Antibody Fv design against a carrier domain-containing protein from Pseudomonadota

Target sequence: MSARELWLKQALSELLEVDAAQISVTQTFAEQGVDSLIGLRLTRKLEDALGVEVDLEWLFDHPSIHALAQFLDSRFGALDATPSRMDHQRRIDA

Starting Fv, numbered sequentially along each chain: VH: EVQLQESGPSLVKPSQTLSLTCSVTGDSSKYGLVNWIRKFPGNKLEYMGYIIYAGQTYYNPSLKSRISITRDTSKNQYYLQLNSVTTEDTATYYCARTGRSSVLGYWGQGTTLTVSS VL: DVLMTQTPLSLPVSLGDQASISCRSSQSLLDSGGNNYLEWYLQKPGQSPKLLIYKASNRASGVPDRFSGSGSGTDFTLKISRVEAEDLGVYYCFQDLKKPFTFGAGTKLELK

This is the structural model for those sequences.
């Protein structure tokens, strides 16, 4: 499981108020009870982490944690398992 | 800059359907929710519902049997229909789009609609 | 539905006064991440509502620091430290935690 997938899984755990273990990275957001409001809140968490505007449509174009994580990594670079200050800067600028 | 503008008739007869258009200019509307809100005489606000770019909707249960929200992404326009109106539907109608800090970050100017015989 | 109770409904002031507006919600607006989904809007005469405060206490861009929001859970307060003429209008609290999103009834800030 990638660091991006883990981050998304934990963010959704908080938003859905369920254990992270109950969240699938391959099932769709809709199959797991993510509606447009929860999706919007996920984009807000992503905006805070990335420092850029995040379109709600990304969740529809990439409708699972796995698909969305691949998109985010391709656009902003992969997260490292060990965070660094330079990683944060680089991902924001990408 | 993101701008929203409501348009439509100012007068509708009871039992008819009101139909309003929200035209969005500036940035892409893919960011979040496009919401409809109305303000009654006496300054009370009611949240009516939203649509997203992909077409998924939410309607306030108080209006669910009467409300429809649709969009045309090629025109960047969003449409409100409210069926079977009564004088209690007389209000100023606003569309609003999600901004970075809130669900209702950008508002249109509003359009006043009177339901009267 | 989450009921939003604003008090007072009318608040007559003199310019330079401190003003305080209360908003109480029927359910907690605090999520498990520690955010309060409570916003304050001002609608000036002839204008659309504009965001003043988001997440209970954060000022929106361009909002003067004489506006401050506080509170958590079910009890929230908007304060204006020194009222100016441009602050007159109707203030609304708003919650977007639970659907349907709901507004308070409004507080009209007006000159005595």
């Amino acid at each position: 499981m990638s660091a991006r997938e883990l981050w998304l899984k934990q963010a959704l755990s908080e938003l859905l108020e369920v254990d992270a273990a109950q969240i699938s990275v391959t099932q769709t957001f809709a199959e797991q009870g993510v509606d447009s409001l929860i999706g919007l809140r996920l984009t807000r968490k992503l905006e805070d982490a990335l420092g850029v505007e995040v379109d709600l449509e990304w969740l529809f174009d990439h409708p699972s944690i796995h698909a969305l994580a691949q998109f985010l990594d391709s656009r902003f670079g992969a997260l490292d398992a060990t965070p660094s200050r330079m990683d944060h800067q680089r991902r924001i600028d990408a | 800059e993101v701008q929203l503008q409501e348009s439509g008739p100012s007068l509708v007869k009871p039992s008819q359907t009101l139909s309003l258009t929200c035209s969005v200019t500036g940035d892409s509307s893919k960011y979040g929710l496009v919401n409809w809100i109305r303000k009654f005489p006496g300054n009370k606000l009611e949240y009516m519902g939203y649509i997203i770019y992909a077409g998924q909707t939410y309607y306030n249960p108080s209006l669910k049997s009467r409300i429809s929200i649709t969009r045309d992404t090629s025109k960047n326009q969003y449409y409100l229909q409210l069926n079977s109106v009564t004088t209690e539907d007389t209000a100023t109608y606003y569309c609003a789009r999600t901004g970075r800090s809130s669900v209702l970050g950008y508002w249109g100017q509003g359009t006043t609609l009177t339901v009267s015989s | 539905d989450v009921l939003m109770t604003q008090t007072p409904l009318s608040l007559p002031v003199s310019l330079g006064d401190q003003a305080s507006i209360s908003c109480r919600s029927s359910q907690s607006l605090l999520d498990s991440g520690g955010n309060n989904y409570l916003e304050w809007y001002l609608q000036k005469p002839g204008q659309s509502p504009k965001l003043l405060i988001y997440k209970a206490s954060n000022r929106a861009s361009g909002v003067p620091d004489r506006f401050s929001g506080s509170g958590s859970g079910t009890d929230f307060t908007l304060k204006i430290s020194r009222v100016e003429a441009e602050d007159l209008g109707v203030y609304y609290c708003f919650q977007d935690l639970k659907k349907p999103f709901t507004f308070g009834a409004g507080t009209k800030l007006e000159l005595k």

All structures and substitution effects described here were computed, and none was measured.

The first round changed VH Tyr53 to Phe and VL Phe101 to Tyr. The starting design, serving as template, was predicted to bind far better than this variant, which could not be placed reliably. VH Tyr53 had rested against target Glu57, and VL Phe101 against target Leu37. An added hydroxyl may suit leucine poorly, but the two changes were not separated.

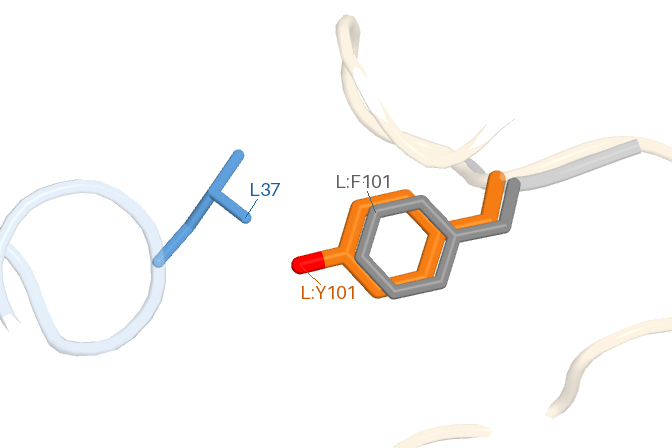
VL Phe101 to Tyr near target Leu37, with the old side chain gray, the new one orange and the target blue. Throughout, dashed lines are the polar contacts of just the one model drawn; the text goes by what most predictions agree on, which may be fewer bonds.

With VH Arg100 to Pro and VL Asp96 to Leu, predicted binding was greatly reduced and no dependable pose emerged. VH Arg100 had only grazed the target around Glu47 and Glu53, while VL Asp96 had made a backbone hydrogen bond with target Arg41. Removing complementary charges or stiffening CDR-H3 could have been responsible.

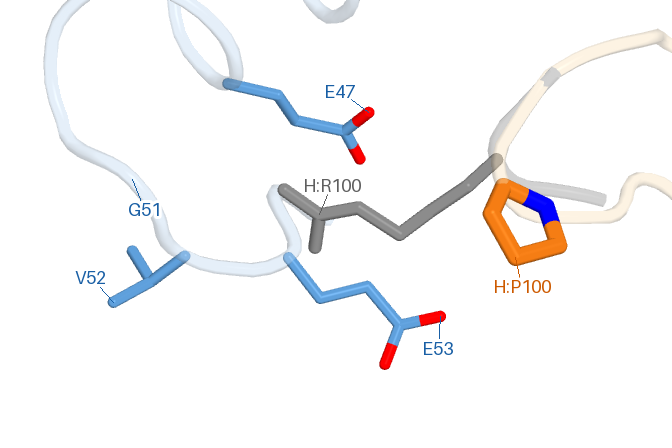
VH Arg100 to Pro, overlaid on the template pose, with target Glu47, Gly51, Val52 and Glu53.

VH Ser102 to Trp and VL Lys98 to Thr loosened the modelled grip sharply, leaving the binding position uncertain. The original residues had merely brushed target Arg44 and Arg41, respectively, so lost contacts explained little.

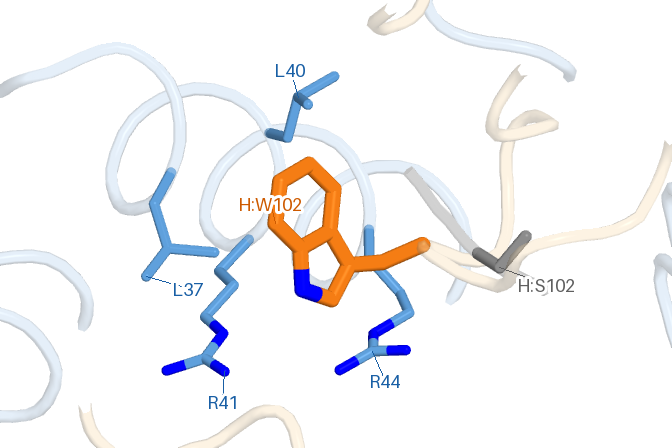
VH Ser102 to Trp with target Leu37, Leu40, Arg41 and Arg44.

With VH Tyr31 to Asn and VH Ser102 to Arg in place, the Fv was expected to bind far worse, and its placement was unreliable. VH Tyr31 had hydrogen-bonded to target Glu47 and lain against Glu53 and Val54. Asparagine may have been too short for this, and the new arginine may have been repelled by target Arg44.

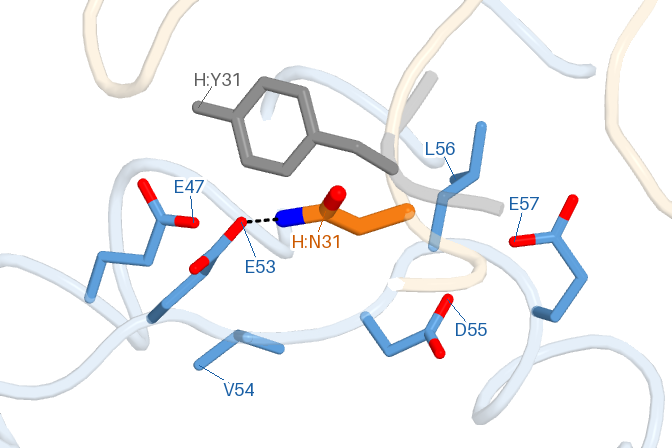
VH Tyr31 to Asn with target Glu47 and Glu53 through Glu57.

The model suggested that VL Gly33 to Pro and VL Lys99 to Arg left affinity about where it was. The proline made fuller contact with target Glu14, and the arginine reproduced lysine's salt bridge to target Asp35 and its contact with Leu37. Either basic residue seemed adequate, and the template was kept.

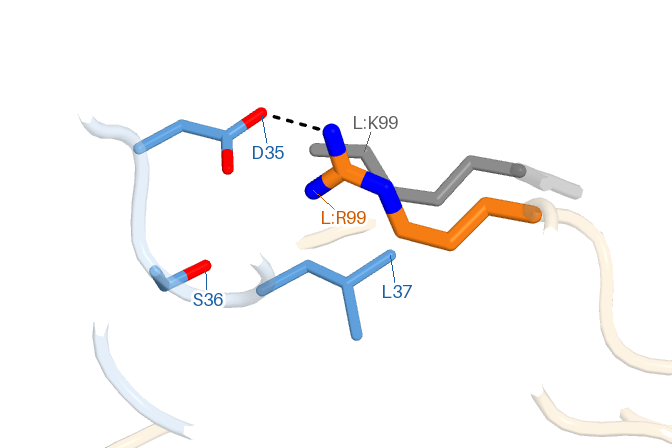
VL Lys99 to Arg with target Asp35, Ser36 and Leu37.

The next round paired VH Lys30 to Asp with VH Gln56 to Val. The template was by far the better predicted binder, and the variant had no trustworthy pose. VH Lys30 had formed a salt bridge with target Glu57 and touched Asp55, so aspartate there probably met repulsion. Valine also lacked the amide with which VH Gln56 had bonded to target Ser36.

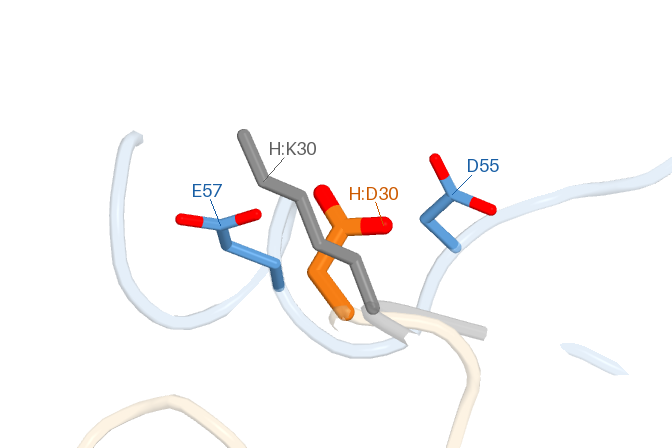
VH Lys30 to Asp with target Asp55 and Glu57.

The variant with VH Tyr31 to Arg and VH Gln56 to Ile showed improved predicted binding and became the template. VH Arg31 gave up tyrosine's backbone bond to target Leu56 but formed salt bridges with Glu47 and Glu53, despite lying near Arg44. VH Ile56 traded hydrogen bonds to target Ser36 for nonpolar contact with Phe60. Either or both could have helped.

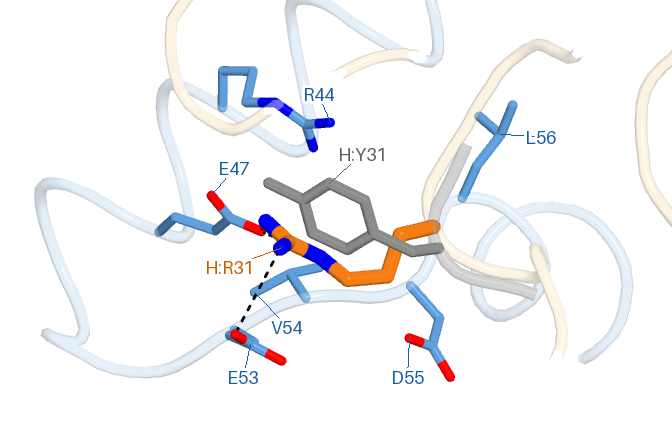
VH Tyr31 to Arg with target Arg44, Glu47 and Glu53 through Leu56.

VL Tyr37 to Glu and VL Asp96 to Ser greatly weakened the computed grip. Yet the glutamate added a salt bridge to target Arg41, and the serine added a hydrogen bond to it. Backbone bonds from VL Leu97 to target Arg41 and from VH Lys30 to target Glu57 disappeared, but the contacts did not clearly explain so large a loss.

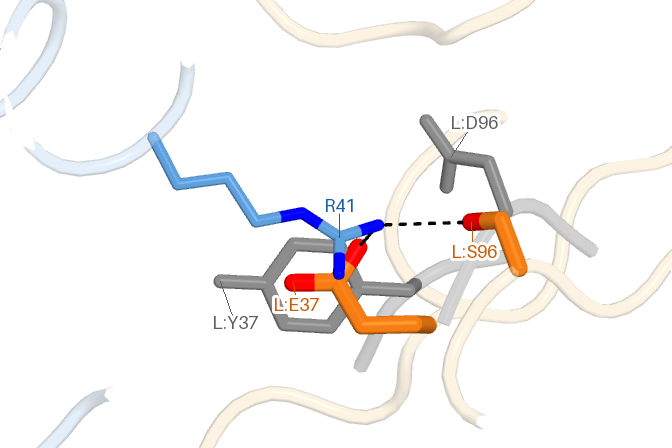
VL Asp96 to Ser and VL Tyr37 to Glu around target Arg41.

With VH Leu33 to Phe and VL Leu97 to Tyr, the Fv was expected to bind better, and both were carried forward. VH Leu33 had touched only target Leu40, whereas phenylalanine also reached Ser36, Leu37 and Leu56, plausibly filling this largely hydrophobic patch more completely. VL Tyr97 kept the backbone bond to target Arg41. Neither substitution was tested alone.

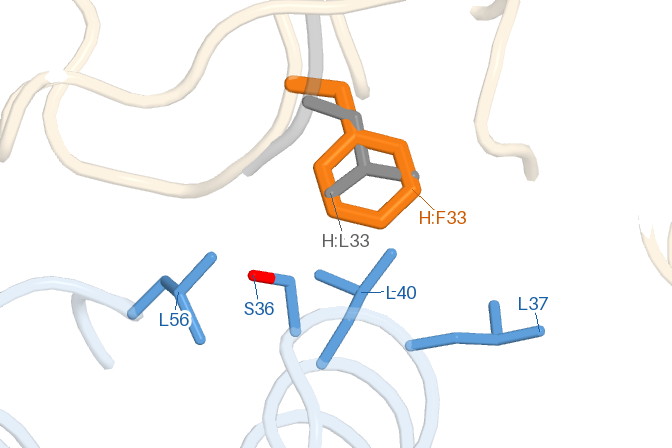
VH Leu33 to Phe with target Ser36, Leu37, Leu40 and Leu56.

VH Ala54 to Arg and VL Tyr37 to Trp left modelled affinity essentially unchanged, and the template stood. VH Arg54 retained alanine's contact with target Phe60 and added salt bridges to Glu57 and Asp61. The tryptophan lay against target Arg41 as tyrosine had, while VH Lys30 lost a backbone bond to target Glu57.

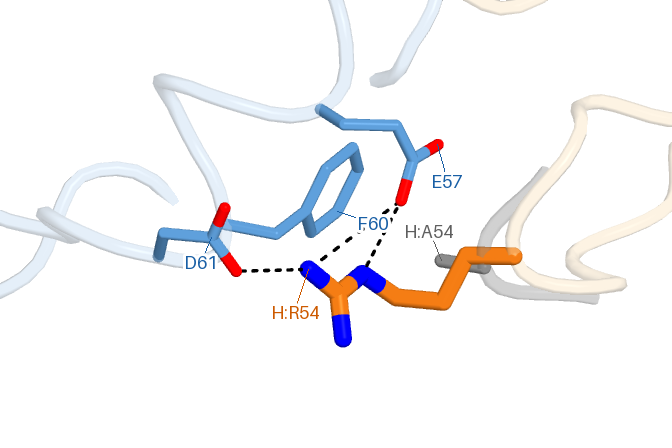
VH Ala54 to Arg with target Glu57, Phe60 and Asp61.

VH Ala54 to Arg was then combined with VH Gly32 to Asn. Of template and variant, the variant was the better predicted binder, and it took over as template. VH Arg54 again bridged target Glu57 and Asp61. Where glycine had skimmed target Leu40 and Leu56, VH Asn32 hydrogen-bonded to Arg44, as did VH Thr98 and the backbone of VH Arg100. The preceding tie hinted that the asparagine mattered, although the tryptophan could have masked a benefit from VH Arg54.

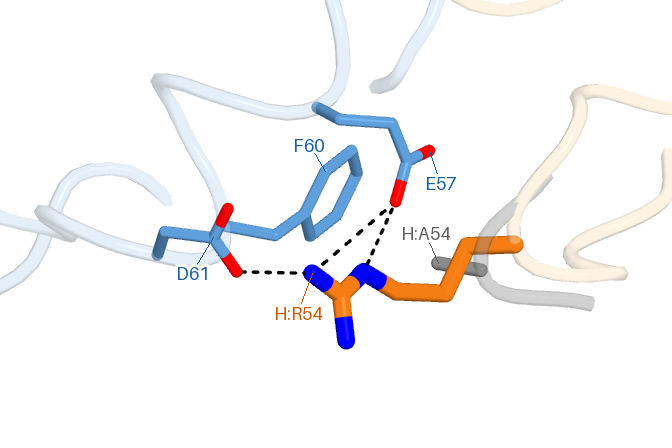
VH Ala54 to Arg, from the pairing with VH Gly32 to Asn, beside target Glu57, Phe60 and Asp61.

The variant carrying VH Arg97 to His and VL Asp31 to Lys showed reduced predicted binding. Histidine lost arginine's salt bridge to target Asp93. The lysine, unlike the peripheral aspartate, bonded to target Glu17 and the Leu15 backbone, but it brought positive charge near Arg41, and VL Tyr97 lost its backbone bond to that residue. The costs apparently outweighed the gains.

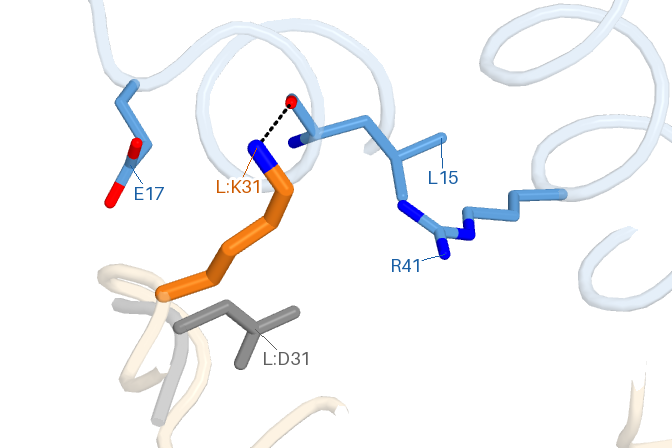
VL Asp31 to Lys with target Leu15, Glu17 and Arg41.

VH Arg31 to Leu and VH Tyr50 to Phe loosened the predicted grip severely. VH Arg31 had been bridging target Glu47, Glu53 and Asp93, whereas leucine held no lasting contact, and neighboring VH Lys30 lost its hold on target Asp55 and Leu56. VH Phe50 still touched target Ser36, making the lost arginine the likelier cause.

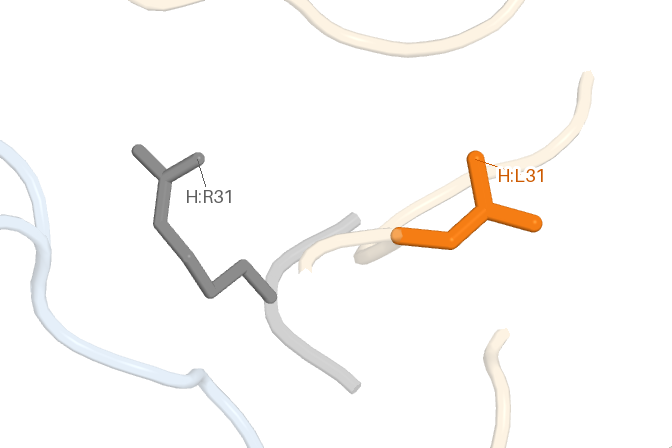
VH Arg31 to Leu, with the template overlaid on the variant pose and no target residue near enough to draw.

With VH Asn32 to Leu and VH Ile52 to Lys, the Fv was expected to bind far worse and could not be positioned with confidence. Leucine could not supply asparagine's side-chain hydrogen bonding toward target Arg44. Lysine put a charge where isoleucine had nestled against target Leu56 and Phe60, probably a poor match.

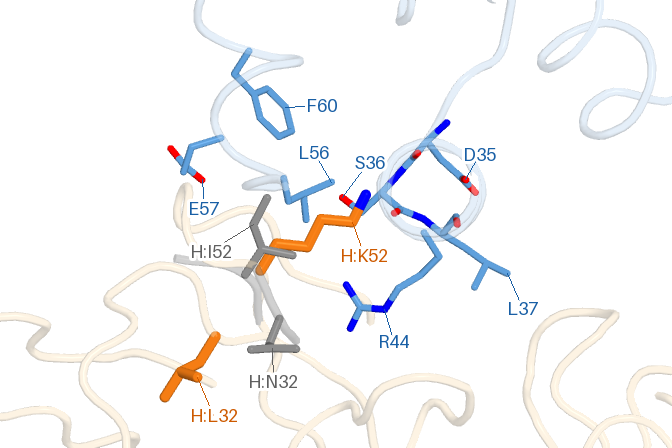
VH Ile52 to Lys and VH Asn32 to Leu, overlaid on the template pose, with target residues including Arg44, Leu56 and Phe60.

The model suggested that VH Arg31 to Tyr and VH Arg54 to Ile left affinity far lower than before. Tyrosine did not recover the contacts it had made in the starting design. Isoleucine still touched target Phe60 but lost the salt bridges to Glu57 and Asp61, and VH Lys30 also disengaged. Removing positive charge from both sides of this acidic stretch probably caused the drop.

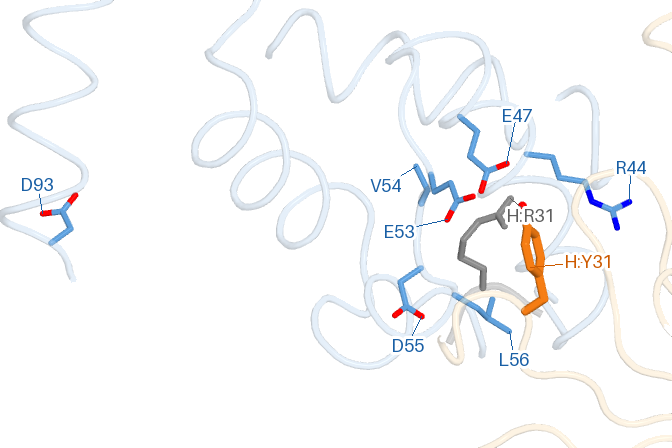
VH Arg31 to Tyr with target residues including Arg44, Glu47, Glu53 and Asp93.

The best design overall came from the eleventh round. It carried VH Arg31, Asn32, Phe33, Arg54 and Ile56 with VL Tyr97, had a confidently modelled interface, and was predicted to bind far better than the start.

Final Fv: VH: EVQLQESGPSLVKPSQTLSLTCSVTGDSSKRNFVNWIRKFPGNKLEYMGYIIYRGITYYNPSLKSRISITRDTSKNQYYLQLNSVTTEDTATYYCARTGRSSVLGYWGQGTTLTVSS VL: DVLMTQTPLSLPVSLGDQASISCRSSQSLLDSGGNNYLEWYLQKPGQSPKLLIYKASNRASGVPDRFSGSGSGTDFTLKISRVEAEDLGVYYCFQDYKKPFTFGAGTKLELK

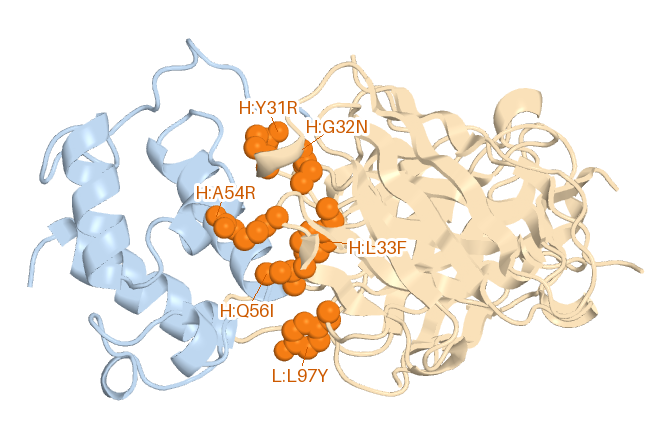
The final complex, with the target pale blue, the Fv pale orange and the substituted side chains as orange spheres.

The predictions favored long, basic side chains facing the target's acidic residues: VH Lys30 by Asp55 and Glu57, VH Arg31 at Glu47, Glu53 and Asp93, VH Arg54 at Glu57 and Asp61, VH Arg97 at Asp93, VH Arg100 at Asp48, and lysine or arginine at VL 99 for Asp35. They favored hydrophobic residues at VH 33, 52 and 56 and VL 101 over target Leu37, Leu40, Leu56 and Phe60. Target Arg44 was best served by neutral hydrogen-bonding groups such as VH Asn32 and Thr98, and target Arg41 by an aromatic at VL 37 with backbone bonds from VL 96 and 97. Although every substitution was tested in a pair, the predictions argued against stripping positive charge from the VH loops, placing charge in the hydrophobic patch, or assuming that an extra salt bridge would improve binding.